# Fitting a minibinder to a MarR family regulator

How does a small protein hold on to a surface where exposed nonpolar side chains lie among polar and charged ones? Covering the former releases ordered water, but covering the latter is costly unless they find new partners. That is the problem posed by this site, a patch of helices, strands and loops on a MarR family transcriptional regulator from a Flavobacteriales bacterium.

Target sequence: MSEPKSPYCNCLYHAANAMARSISRLAEEEFAKADLVPTQAFILMSVINNPGITAGDIARQVELSPSNITRMLDKLEARDLVSRSTEGKLSRVYPTPASLQVEPLIKAAWGRMYARYSQMLGKENGAALAQDLTKASSMLDQQI

Starting 80-residue minibinder: MKSLAERIKERFAEVEEENPEETREFKEEMGEKIMQILDYYGENIDNPEEAFRQLAKALRKWGAKPEAEAIEEVLEEEAQ

Predicted starting complex, target first:
């Protein structure tokens, strides 16, 4: 027996936000096992994969405002998970031994998140949905 | 002429031989990962001196003082 669907199920704004809330709960559960919120984990992977990345480039990769990234970097630095350059006007961000020790936990949490939503949605459906959302978001951003 | 990354690796080997007890935890827990970072900086960052300086700072805070000093010494030699 299917559940009654929302009267707003055909509204893109409603559906996208409902999906965002659902996937966020799943991501938060998995990354909490690494003692991180999902955004912190994404930032750490950007830094680990591109040591010396600027705060501006991190903001572009994770698609958050520079002020949000600065606040998150402050919290990560306080936990010794990143190191930042104090030379010049550009802020460059480097991994630390602590972040390298956390990296396997991040990758494991990422894998569990992927496995869970792939099982729930179907692997091909989940992949297609991610591609469609990314393409739609890009198209909207270019025209707004 | 040897790269900064190669010189740092050589200096790590020297401090391990000189201080085997003090360097044991670094070698066992972190050494392979740090060697990979040294290679990455040397291969992918033009003028990687600041990246190595930040690595030394992070290692010192982690408790790997002989290795942090090894990096700092190589960087000082390069500046001369």
């Amino acid at each position: 027996m299917s559940e009654p669907k929302s009267p707003y199920c055909n509204c893109l704004y409603h559906a996208a936000n409902a999906m965002a809330r659902s996937i966020s709960r799943l991501a938060e559960e998995e990354f909490a096992k690494a003692d991180l919120v999902p955004t912190q984990a994404f930032i750490l992977m950007s830094v680990i994969n591109n040591p010396g990345i600027t705060a501006g480039d991190i903001a572009r990769q994770v698609e958050l405002s520079p002020s949000n990234i600065t606040r998150m970097l402050d919290k990560l630095e306080a936990r010794d998970l990143v190191s930042r350059s104090t030379e010049g006007k550009l802020s460059r961000v480097y991994p630390t031994p602590a972040s390298l020790q956390v990296e396997p936990l991040i990758k494991a949490a990422w894998g569990r998140m992927y496995a869970r939503y792939s099982q729930m949605l179907g692997k091909e459906n989940g992949a297609a949905l991610a591609q469609d959302l990314t393409k739609a978001s890009s198209m909207l951003d270019q025209q707004i | 002429m040897k790269s900064l990354a190669e010189r740092i690796k050589e200096r790590f080997a020297e401090v391990e031989e000189e201080n085997p007890e003090e360097t044991r935890e670094f070698k066992e827990e972190m050494g392979e990962k740090i060697m990979q970072i040294l290679d990455y900086y040397g291969e992918n960052i033009d003028n990687p001196e600041e990246a190595f300086r930040q690595l030394a700072k992070a290692l010192r805070k982690w408790g790997a003082k002989p290795e942090a000093e090894a990096i700092e010494e190589v960087l000082e030699e390069e500046a001369q």

All structures and outcomes here are computed rather than measured. In each round, a script makes replacements in the parent sequence, the best binder so far, and the result is compared with that parent.

## Helices 3 and 4 and the loop between them

Q: Is predicted binding worse or better with Tyr41Leu, Ala51Leu and Arg53Thr together?

A: Worse, so the parent stays. The binder's Tyr41 rests against the target's Pro51 and Tyr94, and its Ala51 also meets Tyr94, while its Arg53 has no regular partner. The variant cannot be placed reliably on the target, and no single replacement can be blamed.

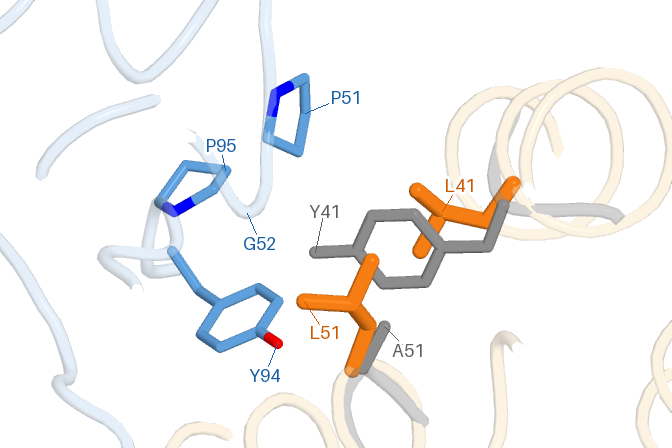
Tyr41Leu and Ala51Leu overlaid on the parent's pose near the target's Pro51 and Tyr94, with old side chains gray, new ones orange and target residues blue. Each close-up shows one of several predicted models, with close polar atoms joined by dashes; the text counts only contacts that most of the models share.

Q: Suppose Tyr41Ile were introduced alone. What would happen to predicted binding?

A: It would likely improve. Isoleucine gives up the contact with target Tyr94 and only grazes Pro51. However, binder Ile34 now reaches target Leu100, binder Ile37 reaches Pro51, and binder Tyr40 hydrogen bonds to target Asn50. Removing the ring may let helix 3 settle more closely. Ile41 joins the parent sequence.

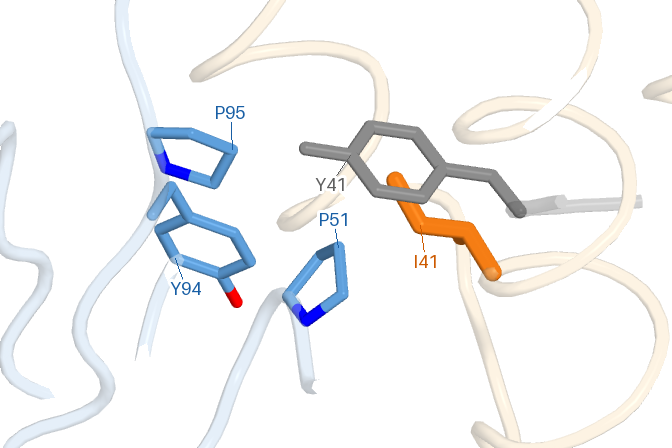
Tyr41Ile beside the target's Pro51, Tyr94 and Pro95.

Q: Would you expect Glu50Met to help this binder engage the target?

A: No, it should greatly hinder engagement, and it is dropped. Binder Glu50 lies against target Glu87, so removing a negative charge might seem helpful. Yet the methionine variant finds no dependable position, a result the contacts do not explain.

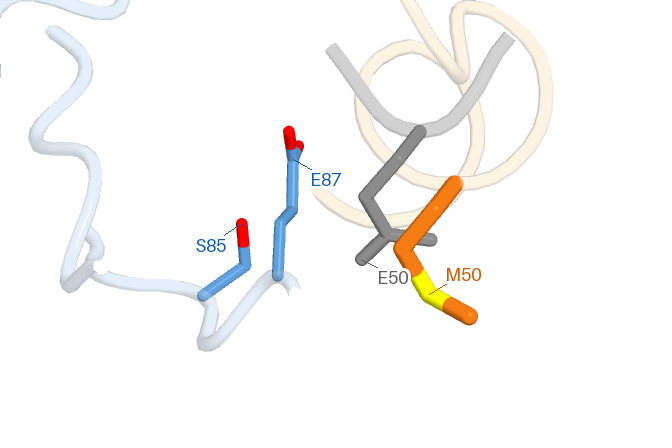
Glu50Met near the target's Ser85 and Glu87.

Q: Will Asn47Lys let the binder engage the target more strongly?

A: Yes, more strongly, by prediction. Neither side chain makes a lasting target contact from this loop, but binder Glu50 no longer sits close to the like charge of target Glu87. An added positive charge may ease that acidic neighborhood. Lys47 is kept.

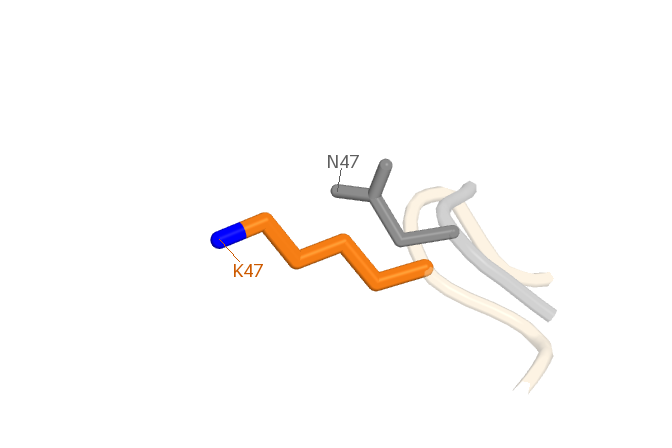
Asn47Lys, with no target residue near enough to draw.

Q: How does Ile37Thr change modelled binding?

A: It erodes binding severely and is not kept. Binder Ile37 spans the target's Pro51 and Leu100, and with threonine the complex becomes uncertain. In this parent, a shorter, more polar side chain probably cannot bridge those nonpolar groups.

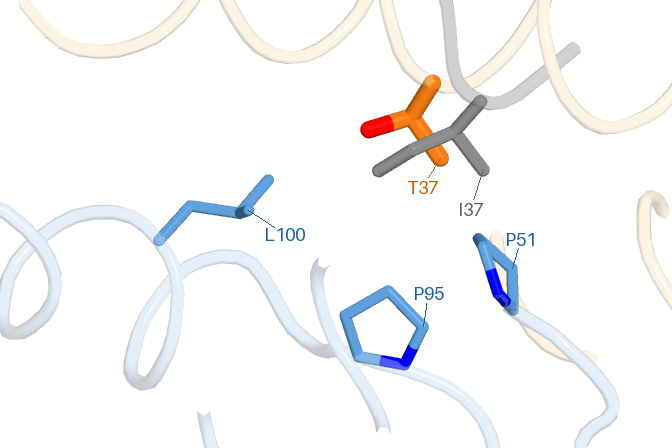
Ile37Thr with the target's Pro51, Pro95 and Leu100.

Q: Will the target be bound less tightly after Ala51Glu?

A: Yes, far less tightly in the model, so alanine stays. Its methyl group sits against target Tyr94, whereas the glutamate variant has no trustworthy placement. Glutamate may be too large here, and it also brings negative charge toward target Glu87.

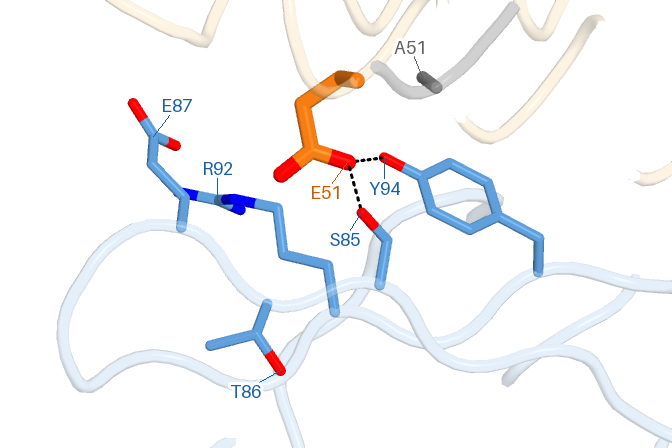
Ala51Glu near the target's Glu87, Arg92 and Tyr94.

Q: Is predicted binding worse or better with Ile37Thr plus Ile45Leu?

A: Much worse, and the parent is unchanged. Thr37 retains target Pro51 but loses Leu100. Leu45 brushes the target's Pro51, Arg92 and Tyr94, where isoleucine brushed Pro51, Gly52 and Tyr94. Since Thr37 alone is so costly, it could account for the decline.

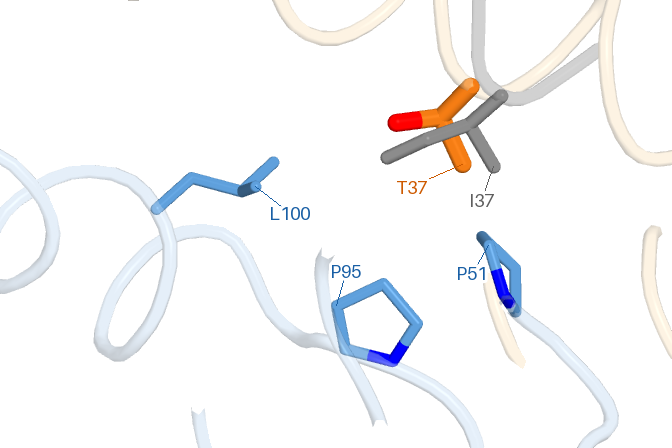
Ile37Thr, from this pair, with the target's Pro51, Pro95 and Leu100.

## Around the target's Tyr94, Pro97 and Gln101

Q: Suppose Glu29Ile were introduced. What would happen to predicted binding?

A: It would probably weaken sharply, so Glu29 remains. This helix 2 residue only skims target Gln101, yet isoleucine leaves the binding arrangement unresolved. So faint a contact does not explain the loss.

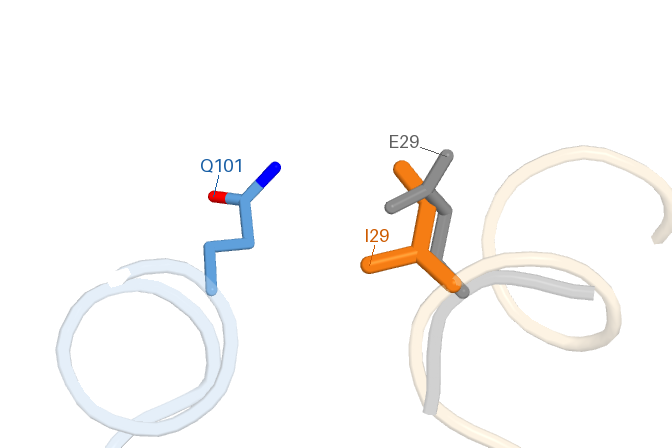
Glu29Ile beside the target's Gln101.

Q: Would you expect Leu59Gln to help the binder engage the target?

A: No, it should hinder engagement badly, and Leu59 stays. The leucine lightly touches target Pro97, while the glutamine variant cannot be positioned with confidence. A polar amide may suit neither the proline ring nor the binder's own packing.

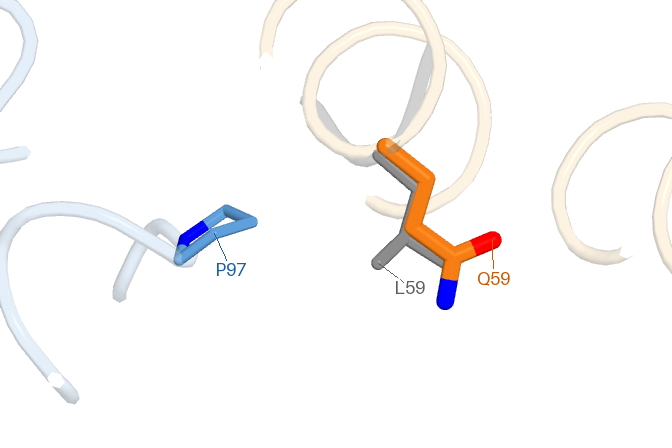
Leu59Gln overlaid on the parent's pose beside the target's Pro97.

Q: Will Ala51Val let the binder engage the target more strongly?

A: No, it is predicted to engage far less strongly and is discarded. Alanine's fit against target Tyr94 gives way to an uncertain complex. Valine is uncharged, so taken with the glutamate result, this suggests that room is the limit.

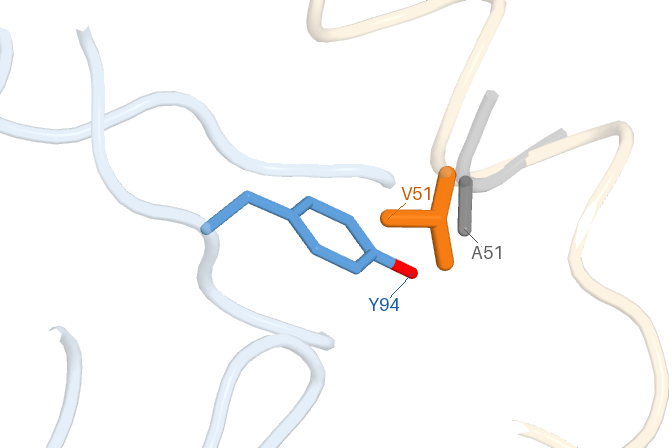
Ala51Val beside the target's Tyr94.

## Helix 3 and its neighbors

Q: How do Ile37Thr and Asp46Lys together change modelled binding?

A: They erode it heavily, and neither is kept. Binder Asp46 has no consistent partner, while Ile37 links the target's Pro51 and Leu100. The variant has no clear placement, as with Thr37 alone, so we learn little about Lys46.

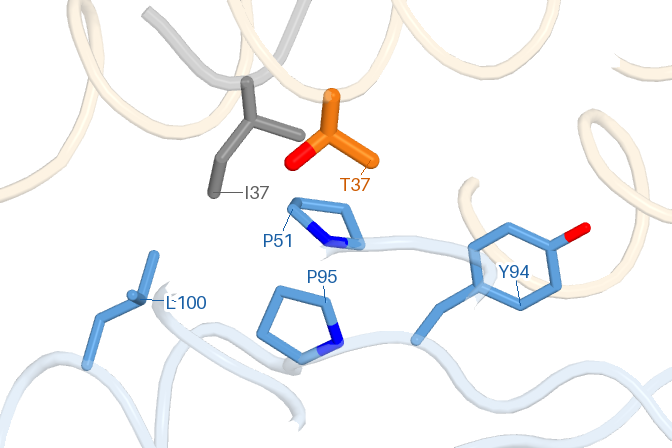
Ile37Thr with the target's Pro51, Tyr94, Pro95 and Leu100.

Q: Will the target be bound less tightly after Glu43Lys?

A: No, about equally tightly by prediction, so the parent stays. Neither side chain holds on to the target, and binder Glu50 is again close to target Glu87. Evidently, added positive charge does not help everywhere.

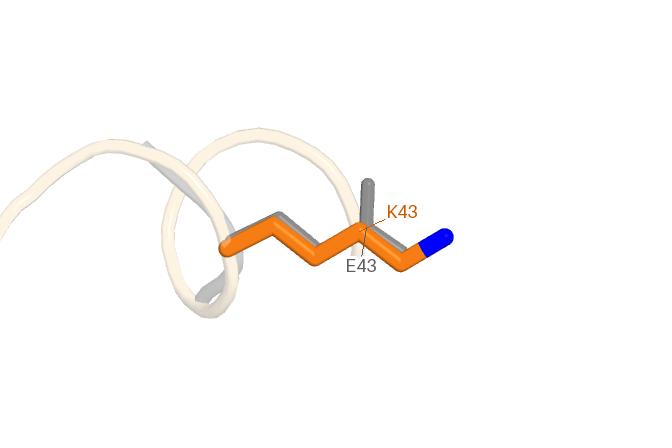
Glu43Lys, with no target residue near enough to draw.

Q: Is predicted binding worse or better with Gln36Arg, Ile45Leu and Ala58Ser?

A: Better, and all three enter the parent sequence. Position 36 still has no regular partner. Leu45 adds a light touch on target Arg92, and Ser58 lies against target Thr96, as alanine did. Binder Lys33 also gains a hydrogen bond to the backbone of target Leu100. The credit cannot be divided among the replacements.

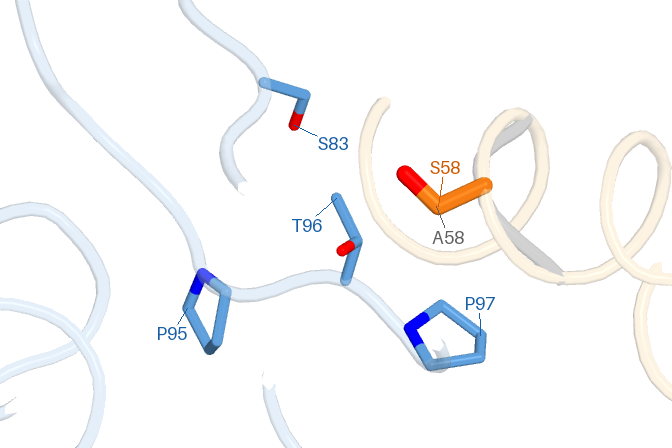
Ala58Ser near the target's Ser83, Thr96 and Pro97.

Q: Suppose Tyr40Ala were introduced. What would happen to predicted binding?

A: Probably little change at all, so it is not adopted. The binder does move, however. Position 40 loses target Asn50 and its hydrogen bond, keeps Pro51 and gains Tyr94. The binder's Ile34, Ile37 and Ile41 pick up the target's Pro97, Pro95 and Tyr94, respectively. Meanwhile, Ile37 leaves target Leu100, Lys33 loses its hydrogen bond there, and binder Met30 leaves target Gln101. Gains and losses appear to cancel.

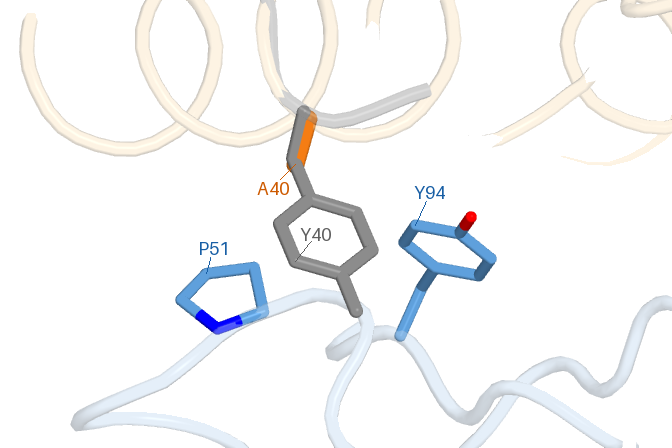
Tyr40Ala by the target's Pro51 and Tyr94, with the old binder overlaid on the new pose.

Q: Would you expect Phe12Ile, Ile37Thr and Ala51Glu together to help engagement?

A: No, they should hinder it greatly, and the parent stays. Binder Phe12 makes no steady target contact, but Ile37 meets the target's Pro51 and Leu100, and Ala51 meets Tyr94. The variant cannot be placed reliably. Thr37 and Glu51 were each damaging alone, leaving the effect of Ile12 unknown.

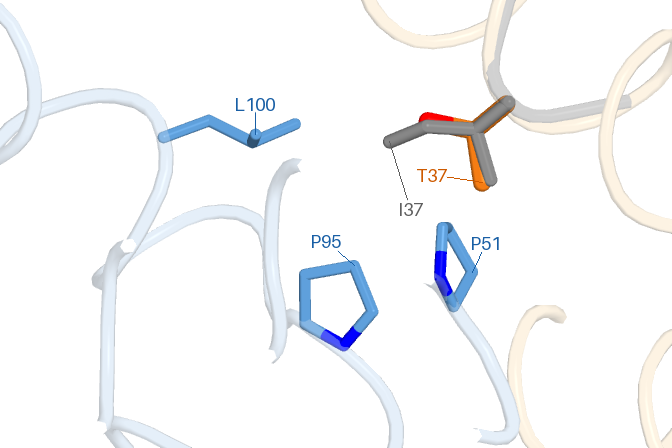
Ile37Thr overlaid on the parent's pose near the target's Pro51, Pro95 and Leu100.

## The target's Asp80 and Pro51

Q: Will Lys61Met let the binder engage the target more strongly?

A: No, far less strongly in the model, so Lys61 stays. It lies against target Asp80 and forms a salt bridge with it. Methionine is similarly long but uncharged, and scarcely reaches the aspartate. Losing the charge pair is the likely cost.

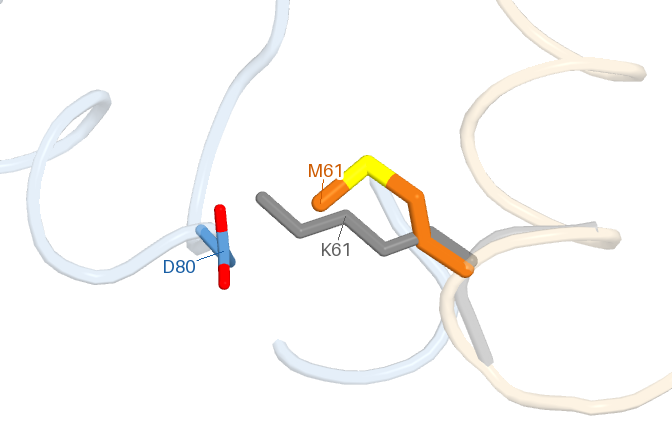
Lys61Met beside the target's Asp80.

Q: How does Tyr40Thr change modelled binding?

A: It erodes binding steeply and is dropped. Threonine keeps target Pro51 but loses Asn50, while binder Ile37 gains target Pro95 and binder Gln54 hydrogen bonds to target Ser83. Alanine also loses Asn50 without a net penalty, so that cannot be the whole reason. Perhaps threonine's branched side chain prevents the compensating move toward target Tyr94.

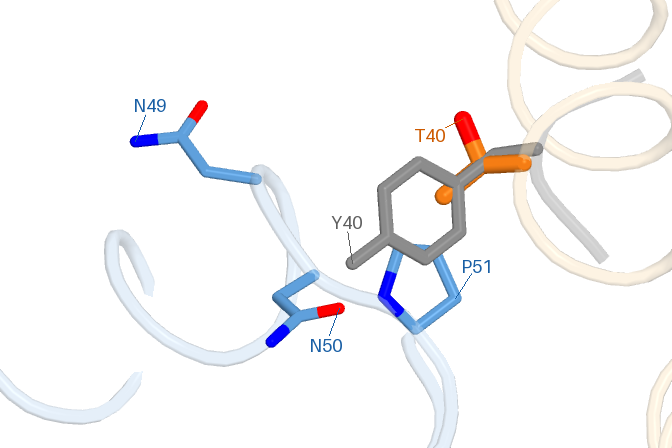
Tyr40Thr near the target's Asn49, Asn50 and Pro51.

Q: Will the target be bound less tightly after Ile37Thr and Tyr40Ala together?

A: No, it is predicted to be bound more tightly, and both are kept. The binder shifts. Thr37 trades the target's Pro51 and Leu100 for Tyr94 and Pro95, while Ala40 leaves Asn50 and covers Pro51 and Tyr94. Binder Met30 moves from target Gln101 to Leu100, and binder Ile34 gains Pro97. Binder Lys33 loses its backbone hydrogen bond and nears the like charge of target Lys107, and binder Glu50 leaves target Ser85.

Ala40 alone is neutral, and every variant pairing Thr37 with Tyr40 fares poorly. Removing the ring probably moves position 37 to a spot that suits threonine.

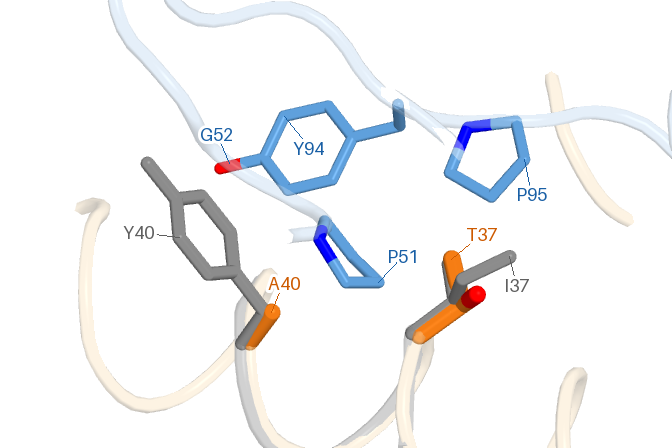
Tyr40Ala and Ile37Thr near the target's Pro51, Tyr94 and Pro95, with the old binder overlaid on the new pose.

## What this target wants

This last variant is the best overall, with a confidently modelled interface and predicted binding far better than the starting design's. It carries Gln36Arg, Ile37Thr, Tyr40Ala, Tyr41Ile, Ile45Leu, Asn47Lys and Ala58Ser.

Final sequence: MKSLAERIKERFAEVEEENPEETREFKEEMGEKIMRTLDAIGENLDKPEEAFRQLAKSLRKWGAKPEAEAIEEVLEEEAQ

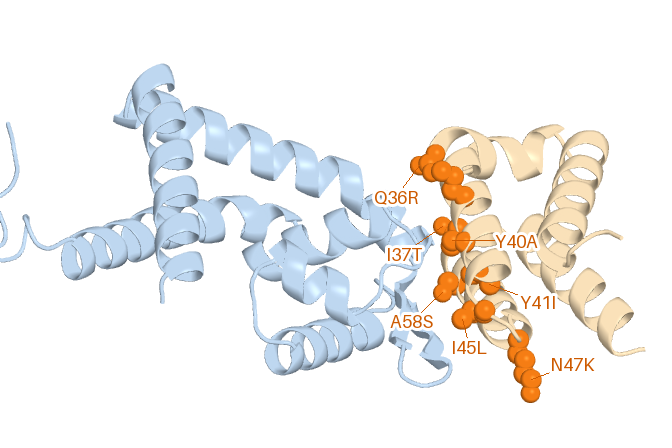
The final complex, with the target pale blue, the binder pale orange and side chains that differ from the start as orange spheres.

The predictions favor nonpolar cover for the target's Pro97 and Leu100. The binder's Met30 and Ile34 meet both, and its Leu59 and Trp62 add to Pro97. Around the target's Pro51, Tyr94 and Pro95, they favor compact side chains: binder Thr37 and Ala40 as a pair, with Ile41 alongside.

At the edges, the final model favors complementary polar groups. Binder Lys33 forms a salt bridge with target Glu103, Ser58 hydrogen bonds to target Asp80, and Trp62 to target Gln101. The binder's loop rests Leu45 against target Ser85 and Glu87, and makes backbone hydrogen bonds to Glu87 through positions 46 and 47, with lysine preferred over asparagine at 47.

In the binder, the predictions argue against enlarging Ala51, putting glutamine at 59, using threonine at 40, or using threonine at 37 while Tyr40 remains. They also disfavor the nonpolar replacements tried at Glu29, Glu50 and Lys61, although none of these residues has a steady contact in the final model. Above all, they favor judging neighboring positions together, because a side chain that is costly in one pose can help in another.